Designing an antibody Fv against a probable Fe(2+)-trafficking protein

The target was a small protein annotated as a probable Fe(2+)-trafficking protein. Its binding site combined a loop rich in aromatic and hydrophobic residues with helices bearing charged and polar side chains.

Target sequence: MSRTIFCTFLQREAEGQDFQLYPGELGKRIYNEISKEAWAQWQHKQTMLINEKKLNMMNAEHRKLLEQEMVNFLFEGKEVHIEGYTPEDKK

Starting heavy and light variable domains: VH: QITLKESGPTLVKPTQTLTLTCTFSGFSVASPDVVVSWIRQPPGKALEWLASILGLVLKFYNPSLKSRLTVTKDTSKNQVVLTMTNMDPVDTATYYCARVRNGAFDYWGQGTLVTVSS VL: DIQMTQSPSSLSTSVGDRVTITCRASQDISDFLAWYQQKPGKAPKLLIYDADKLQSGVASRFSGSGSGTDFTFTISSLQPEDVATYFCQQSDTTDLTFGQGTKLEIK

Computed backbone of the complex, before any changes:
Amino acid sequence: MSRTIFCTFLQREAEGQDFQLYPGELGKRIYNEISKEAWAQWQHKQTMLINEKKLNMMNAEHRKLLEQEMVNFLFEGKEVHIEGYTPEDKK
Amino acid sequence: QITLKESGPTLVKPTQTLTLTCTFSGFSVASPDVVVSWIRQPPGKALEWLASILGLVLKFYNPSLKSRLTVTKDTSKNQVVLTMTNMDPVDTATYYCARVRNGAFDYWGQGTLVTVSS
Amino acid sequence: DIQMTQSPSSLSTSVGDRVTITCRASQDISDFLAWYQQKPGKAPKLLIYDADKLQSGVASRFSGSGSGTDFTFTISSLQPEDVATYFCQQSDTTDLTFGQGTKLEIK
Repeated sequence: MSRTIFCTFLQREAEGQDFQLYPGELGKRIYNEISKEAWAQWQHKQTMLINEKKLNMMNAEHRKLLEQEMVNFLFEGKEVHIEGYTPEDKK
Repeated sequence: QITLKESGPTLVKPTQTLTLTCTFSGFSVASPDVVVSWIRQPPGKALEWLASILGLVLKFYNPSLKSRLTVTKDTSKNQVVLTMTNMDPVDTATYYCARVRNGAFDYWGQGTLVTVSS
Repeated sequence: DIQMTQSPSSLSTSVGDRVTITCRASQDISDFLAWYQQKPGKAPKLLIYDADKLQSGVASRFSGSGSGTDFTFTISSLQPEDVATYFCQQSDTTDLTFGQGTKLEIK
């Protein structure tokens, strides 16, 4: 039986992740508060952001930017802002 | 039963590019919640983390190796591939692939020794 | 970059003895620490994760404790098969780092 958590992103109960995937305290918070469904939505947004901004994960500034955008998306309810891109549900 | 197996050349000349492949059995690397890392160990020395790939697109690299590293998943072959450019004798090491869960490496390949020599 | 310093670098003791190895982080890593056993010619084996949690299938004589910067790994009663090198590893950051290792031998 999978873990059921209250997902901060979805604002309802949902299936939690089986393991901590992202390192550190942020990774622990994601494990405790972010469902598999919400994580999948972030993965999609993350792919768009990396491709649109040509982020290089060897660049510390780019890693910090991506991490901040992850926090904004998952926990603050903010849309990921991508210059020149219109979200698929709005145009 | 989960297994990981590294494959690739055992002898590489200085300046050449090393390509190593990790082949997985017993689980799929295609899942977005699978994390795989590459780690190396020079003979008699400490382990050094090289790179991780979380899910399909999120990649982290050891900053001391800068842009020499590239990690990718080939989900059709259930493989993770490491490329390391401009090899040097100091890069002689046993190279491991490993699965990450809860910040730790719970399954390791048996490792492959790569010798960099003229 | 988080440096992990293990102590001692080597240690020789008798079967049945209690073994203690320490690991110190250069900054607070909460409880994001793992311990590994590595025998010659073999890949490392995970023993402890999250500082004090025993990995499935690992003998109960192995344990870990600590948080912040100071961590301890213990073998309650040394067995002959425990001859190995032991490593700690932090996962507080995305840039994972290992301790330099502690070589354990039996007298």

Nothing was tested at the bench, so all structures and effects on binding are a model's predictions. Numbering is sequential along each chain rather than by an antibody scheme, and residues not marked heavy or light belong to the target.

At the start, the heavy chain covered target F19, L21 and Y22, while light CDR-L1 faced E25 and K28. Each design was made from, and compared with, the best one so far, called the template.

Design 1. Swapping Y to S at heavy position 61 and F to N at light position 32 scored above the start and gave a new template. In CDR-L1, phenylalanine had rested against G24, E25 and K28. Asparagine kept the G24 contact and hydrogen-bonded to both charged residues, plausibly a better match for this polar patch, and light D50 gained a salt bridge to K28. Heavy S61, in CDR-H2, gave up the tyrosine's contact with M58. Neither swap was tested alone.

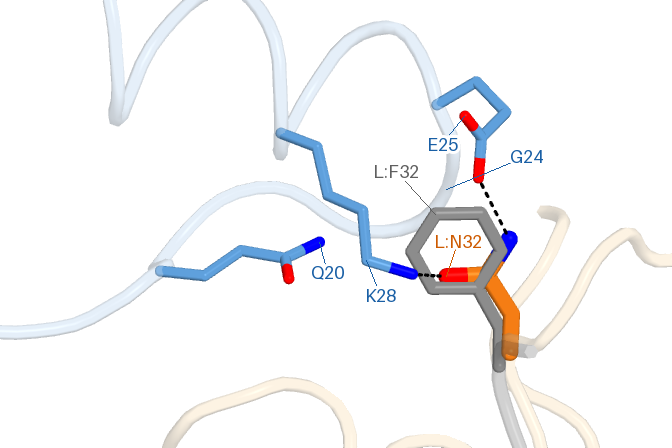
F to N at light position 32, with the old side chain gray, the new one orange, and target Q20, G24, E25 and K28 blue. Only one of the repeated predictions is pictured each time, with dashes for its possible hydrogen bonds; the text counts only contacts that most of the models share.

Design 2. With F to I at heavy position 60 and D to Y at light position 92, the design scored below the template. The CDR-H2 phenylalanine had packed against Y22, whereas isoleucine only grazed R63. In CDR-L3, the tyrosine made little contact, much like the aspartate before it. Lost aromatic packing was a likely cost.

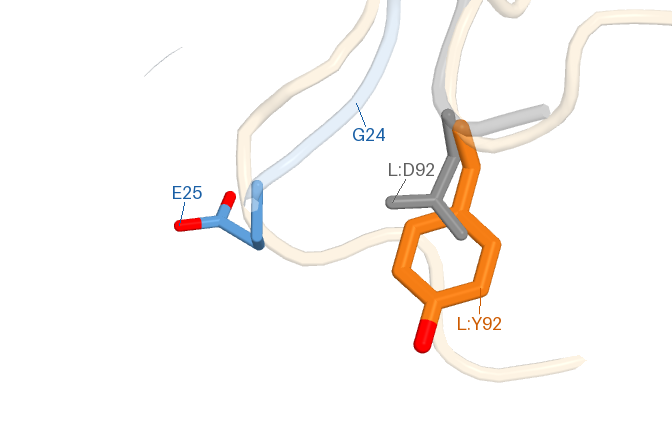
D to Y at light position 92, beside target G24 and E25.

Design 3. The pair L to D at heavy position 58 and D to Y at light position 50 scored above the template, and both were carried forward. The CDR-H2 leucine had lain against Y22 and Q46; aspartate hydrogen-bonded to Q46 and formed a salt bridge with R63. In CDR-L2, tyrosine traded the K28 salt bridge for packing on that lysine and a hydrogen bond to Q20. Either set of new polar contacts could have helped.

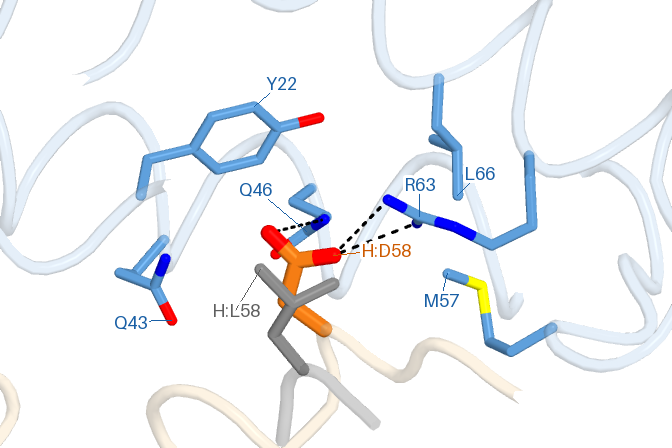
L to D at heavy position 58, among target Y22, Q46 and R63.

Design 4. Swapping D to M at heavy position 33 and F to D at heavy position 60 scored far below the template. The CDR-H1 aspartate had touched L21 near the like-charged D18, and the phenylalanine had packed against Y22 and R63. The binder could not be placed reliably, leaving its new contacts unknown. Replacing a ring with a charge may have outweighed any relief from repulsion.

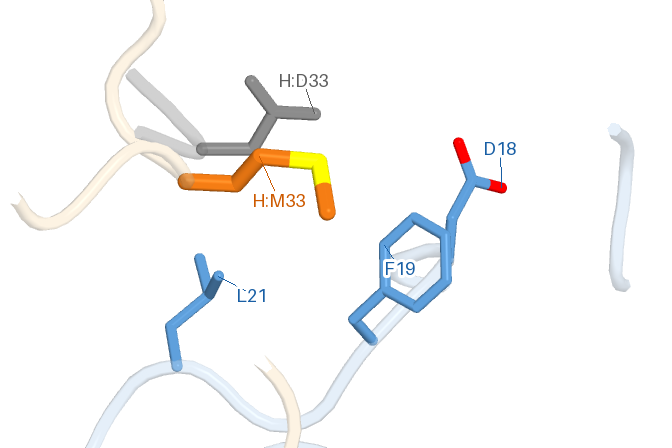
D to M at heavy position 33, overlaid on the template's pose near target D18, F19 and L21.

Design 5. Combining V to I at heavy position 57 with D to Y at light position 92 scored about level with the template, which was retained. Tyrosine removed a negative charge near E25, packed against that residue and made a backbone hydrogen bond with it. The CDR-H2 isoleucine kept valine's contact with Q46 but lost I50, so gains and losses may have cancelled.

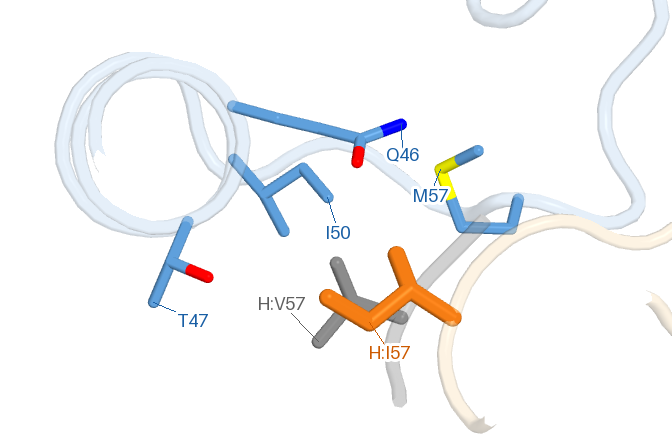
V to I at heavy position 57, near target Q46, T47 and I50.

Design 6. Three swaps, S to Y at heavy position 61, S to K at light position 30 and D to Y at light position 92, scored above the template and were all adopted. Where serine had simply touched E25, light K30 in CDR-L1 formed salt bridges with E25 and E83. Light Y92 packed against and hydrogen-bonded to both, and the restored heavy Y61 met R63. Adding a positive charge and removing a negative one probably suited this acidic patch, though the credit could not be divided.

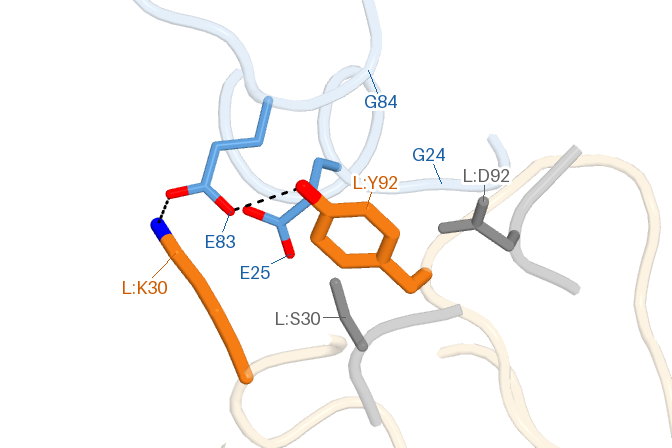
D to Y at light position 92 and S to K at light position 30, with target E25 and E83.

Design 7. This design carried F to L at heavy position 60, R to M at heavy position 101 and T to R at light position 93, and scored far below the template. The binder shifted: heavy position 60 left Y22 and P23 for M58, while heavy position 101, in CDR-H3, left F19 for Y22 and P23. Light T93 had skimmed G24, and arginine found no lasting partner. The two original heavy residues may have kept the binder aligned on the loop.

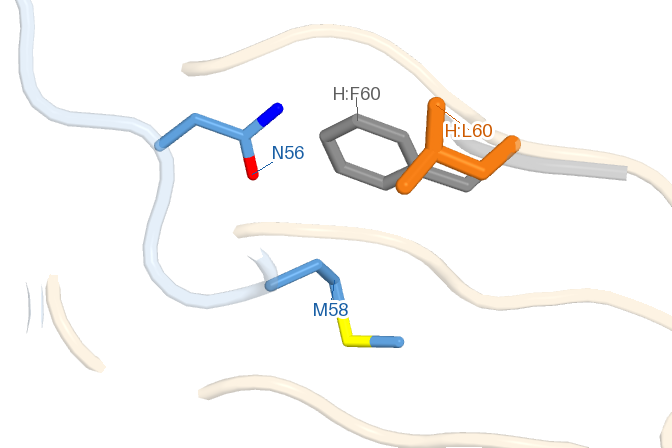
F to L at heavy position 60, with the template overlaid on the new pose near target N56 and M58.

Design 8. Swapping D to R at heavy position 58 and G to R at heavy position 103 scored far below the template. Aspartate had hydrogen-bonded to Q46, and the CDR-H3 glycine had just brushed Q20. No dependable pose emerged, so charge reversal near R63 and crowding at the glycine's position remained only possible explanations.

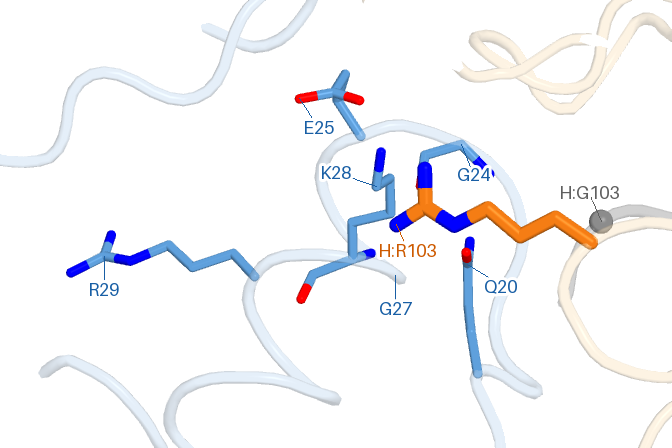
G to R at heavy position 103, overlaid on the template's pose near target Q20, G24 and K28.

Design 9. Two reversions, K to S at light position 30 and N to F at light position 32, scored far below the template. Serine lost the salt bridges to E25 and E83, phenylalanine replaced the hydrogen bonds to E25 and K28 with simple packing, and the binder moved. This suggested that the charged patch needed polar partners more than hydrophobic cover.

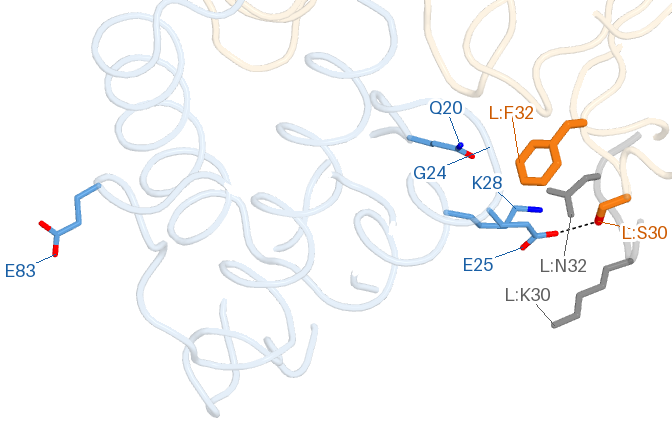
N to F at light position 32 and K to S at light position 30, with target E25, K28 and E83.

Design 10. With N to T at heavy position 102 and Y to G at light position 92, the design scored below the template. In CDR-H3, threonine preserved the F19 packing and the main-chain hydrogen bond with Q20, but lacked asparagine's additional bond to the Q20 backbone. Glycine surrendered the tyrosine's contacts with E25 and E83 and hardly reached G24. Both losses could have contributed.

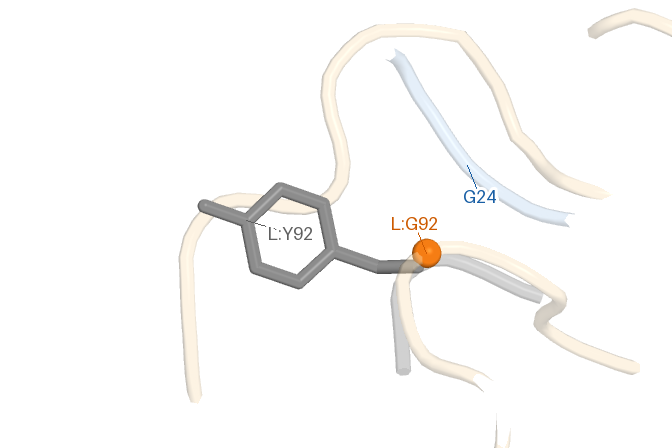
Y to G at light position 92, with the template overlaid on the new pose beside target G24.

Design 11. Pairing D to L at heavy position 58 with Y to H at light position 92 scored below the template. Leucine regained packing against Y22 and Q46 but could not hydrogen-bond to Q46. Histidine only grazed G24 and E25, so its smaller ring apparently could not span E25 and E83 as tyrosine had.

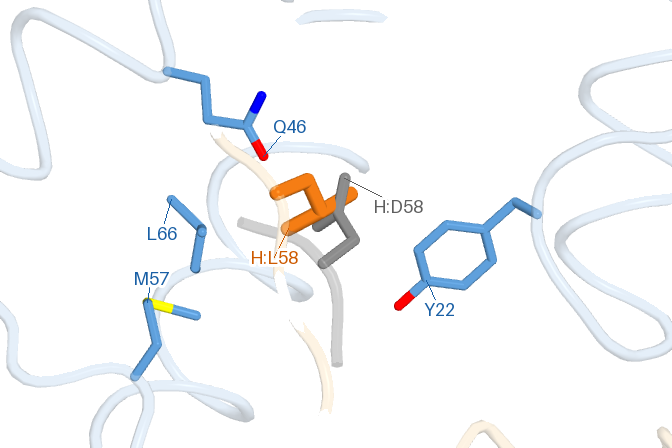
D to L at heavy position 58, beside target Y22 and Q46.

Design 12. The swaps R to K at heavy position 101 and G to S at heavy position 103 scored far below the template. Arginine had rested on F19, glycine had scarcely met Q20, and the model could not settle on a pose for the variant. Those contacts did not explain so large a drop. Perhaps arginine's flat guanidinium group or glycine's backbone freedom mattered to CDR-H3.

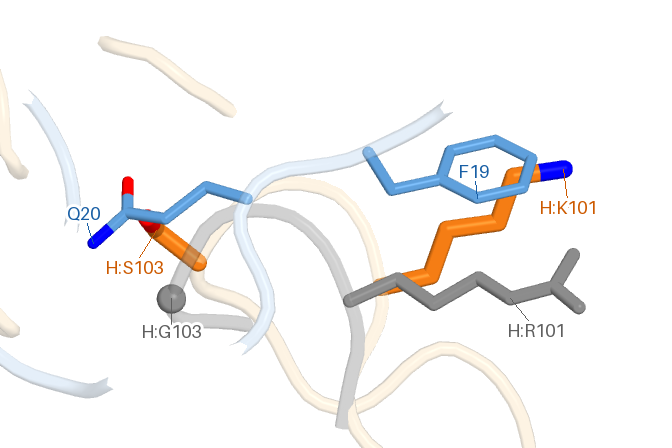
G to S at heavy position 103 and R to K at heavy position 101, overlaid on the template's pose near target F19 and Q20.

Design 13. Introducing V to W at heavy position 57 and N to W at light position 32 scored far below the template. Valine had fitted against Q46 and I50, and asparagine had hydrogen-bonded to E25 and K28. The new placement was too uncertain to interpret, but tryptophan may have been too bulky at either position.

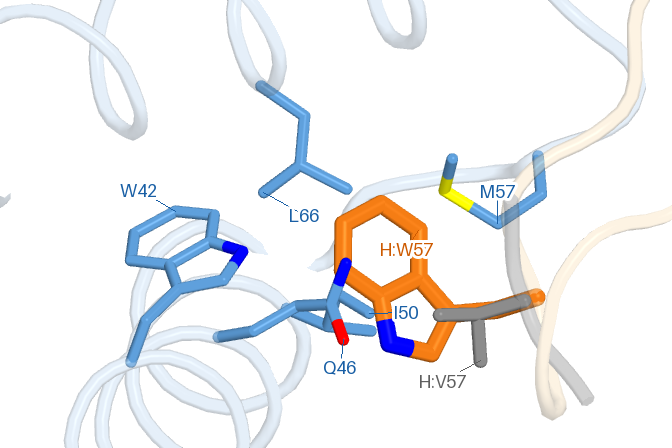
V to W at heavy position 57, overlaid on the template's pose among target W42, Q46 and I50.

Design 14. Together, V to I at heavy position 100, R to D at heavy position 101 and T to Y at light position 94 scored far below the template. Valine had lightly touched L21, arginine had covered F19, and the CDR-L3 threonine had sat against P23. No trustworthy pose was found. An acid beside F19 or a large ring against P23 could have been responsible.

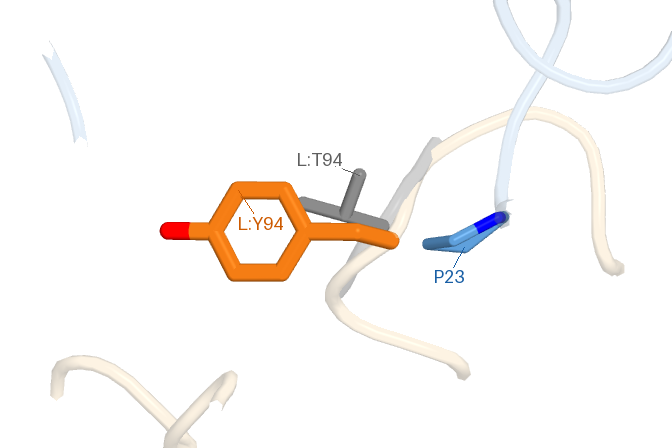
T to Y at light position 94, overlaid on the template's pose beside target P23.

Design 15. Reverting D to L at heavy position 58 and N to F at light position 32 scored far below the template. Leucine packed against Y22 and Q46, and phenylalanine against G24, E25 and K28, but the hydrogen bonds from both positions disappeared. Design 11 had carried the same leucine with a smaller penalty, hinting that light N32 mattered greatly, although that design had its own second swap.

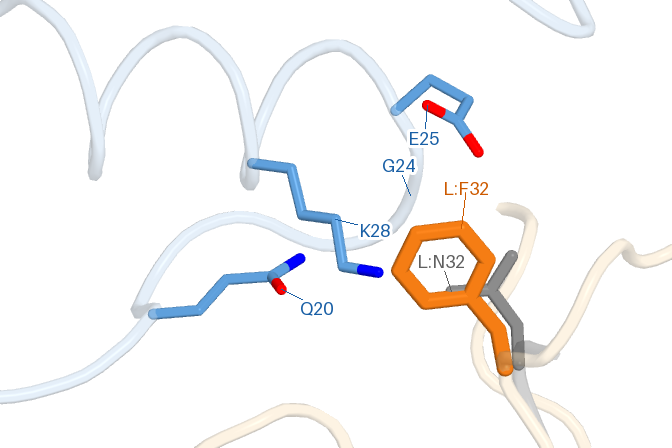
N to F at light position 32, with the template overlaid on the new pose near target G24, E25 and K28.

Design 16. With R to M at heavy position 101 and T to L at light position 94, the design scored far below the template. The original residues had contacted F19 and P23, respectively, and the variant could not be positioned with confidence. Every design replacing heavy R101 had fallen sharply, which implicated the arginine without isolating it.

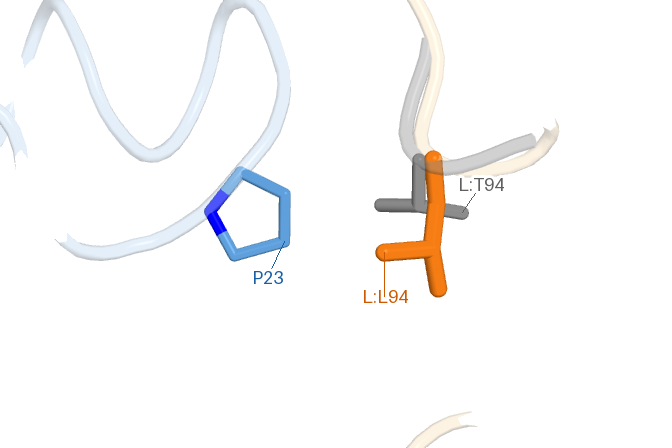
T to L at light position 94, overlaid on the template's pose beside target P23.

Design 17. Swapping D to G at heavy position 58 and N to V at heavy position 102 scored far below the template. Glycine lost the Q46 hydrogen bond. Valine kept the main-chain bond with Q20 but lost asparagine's second bond and the F19 packing. The binder shifted, perhaps because two anchors had weakened at once.

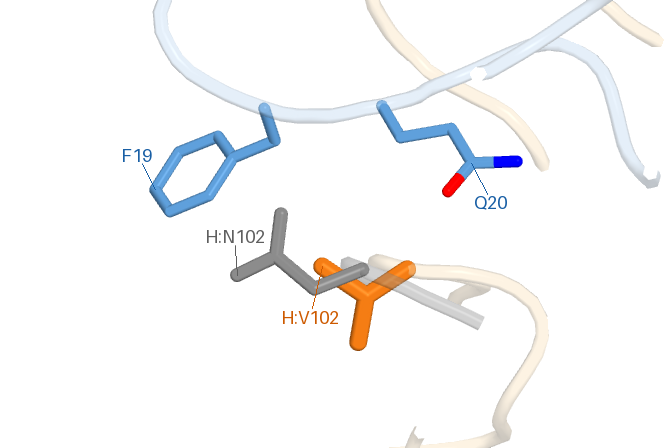
N to V at heavy position 102, beside target F19 and Q20.

Design 6 was the best overall, scoring far above the start with a confidently predicted interface. It differed from the start by heavy D58 and light K30, N32, Y50 and Y92, heavy position 61 having returned to tyrosine.

Its sequence: VH: QITLKESGPTLVKPTQTLTLTCTFSGFSVASPDVVVSWIRQPPGKALEWLASILGLVDKFYNPSLKSRLTVTKDTSKNQVVLTMTNMDPVDTATYYCARVRNGAFDYWGQGTLVTVSS VL: DIQMTQSPSSLSTSVGDRVTITCRASQDIKDNLAWYQQKPGKAPKLLIYYADKLQSGVASRFSGSGSGTDFTFTISSLQPEDVATYFCQQSYTTDLTFGQGTKLEIK

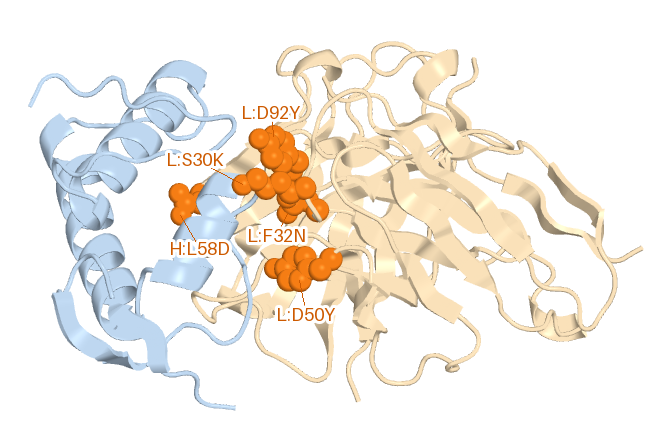
The final complex, with the target pale blue, the binder pale orange and side chains that differ from the start as orange spheres.

On the light chain, the predictions favored polar and charged partners for target E25, K28 and E83: lysine at position 30, the original aspartate at 31, a small hydrogen-bonding asparagine at 32, and tyrosines that both packed and hydrogen-bonded at 50 and 92. Against the target loop from F19 to P23, they favored keeping aromatic heavy F60, heavy R101 and N102 with glycine next to them, and compact light T94. Near target Q46, they favored a modest hydrophobic side chain at heavy position 57 and aspartate at heavy position 58.

Because the swaps came in groups, these preferences remained inferences. The predictions argued against large hydrophobic rings at light position 32, extra bulk at light position 94, losing the ring at heavy position 60, reversing the charge at heavy position 58, and even conservative changes across heavy positions 101 to 103.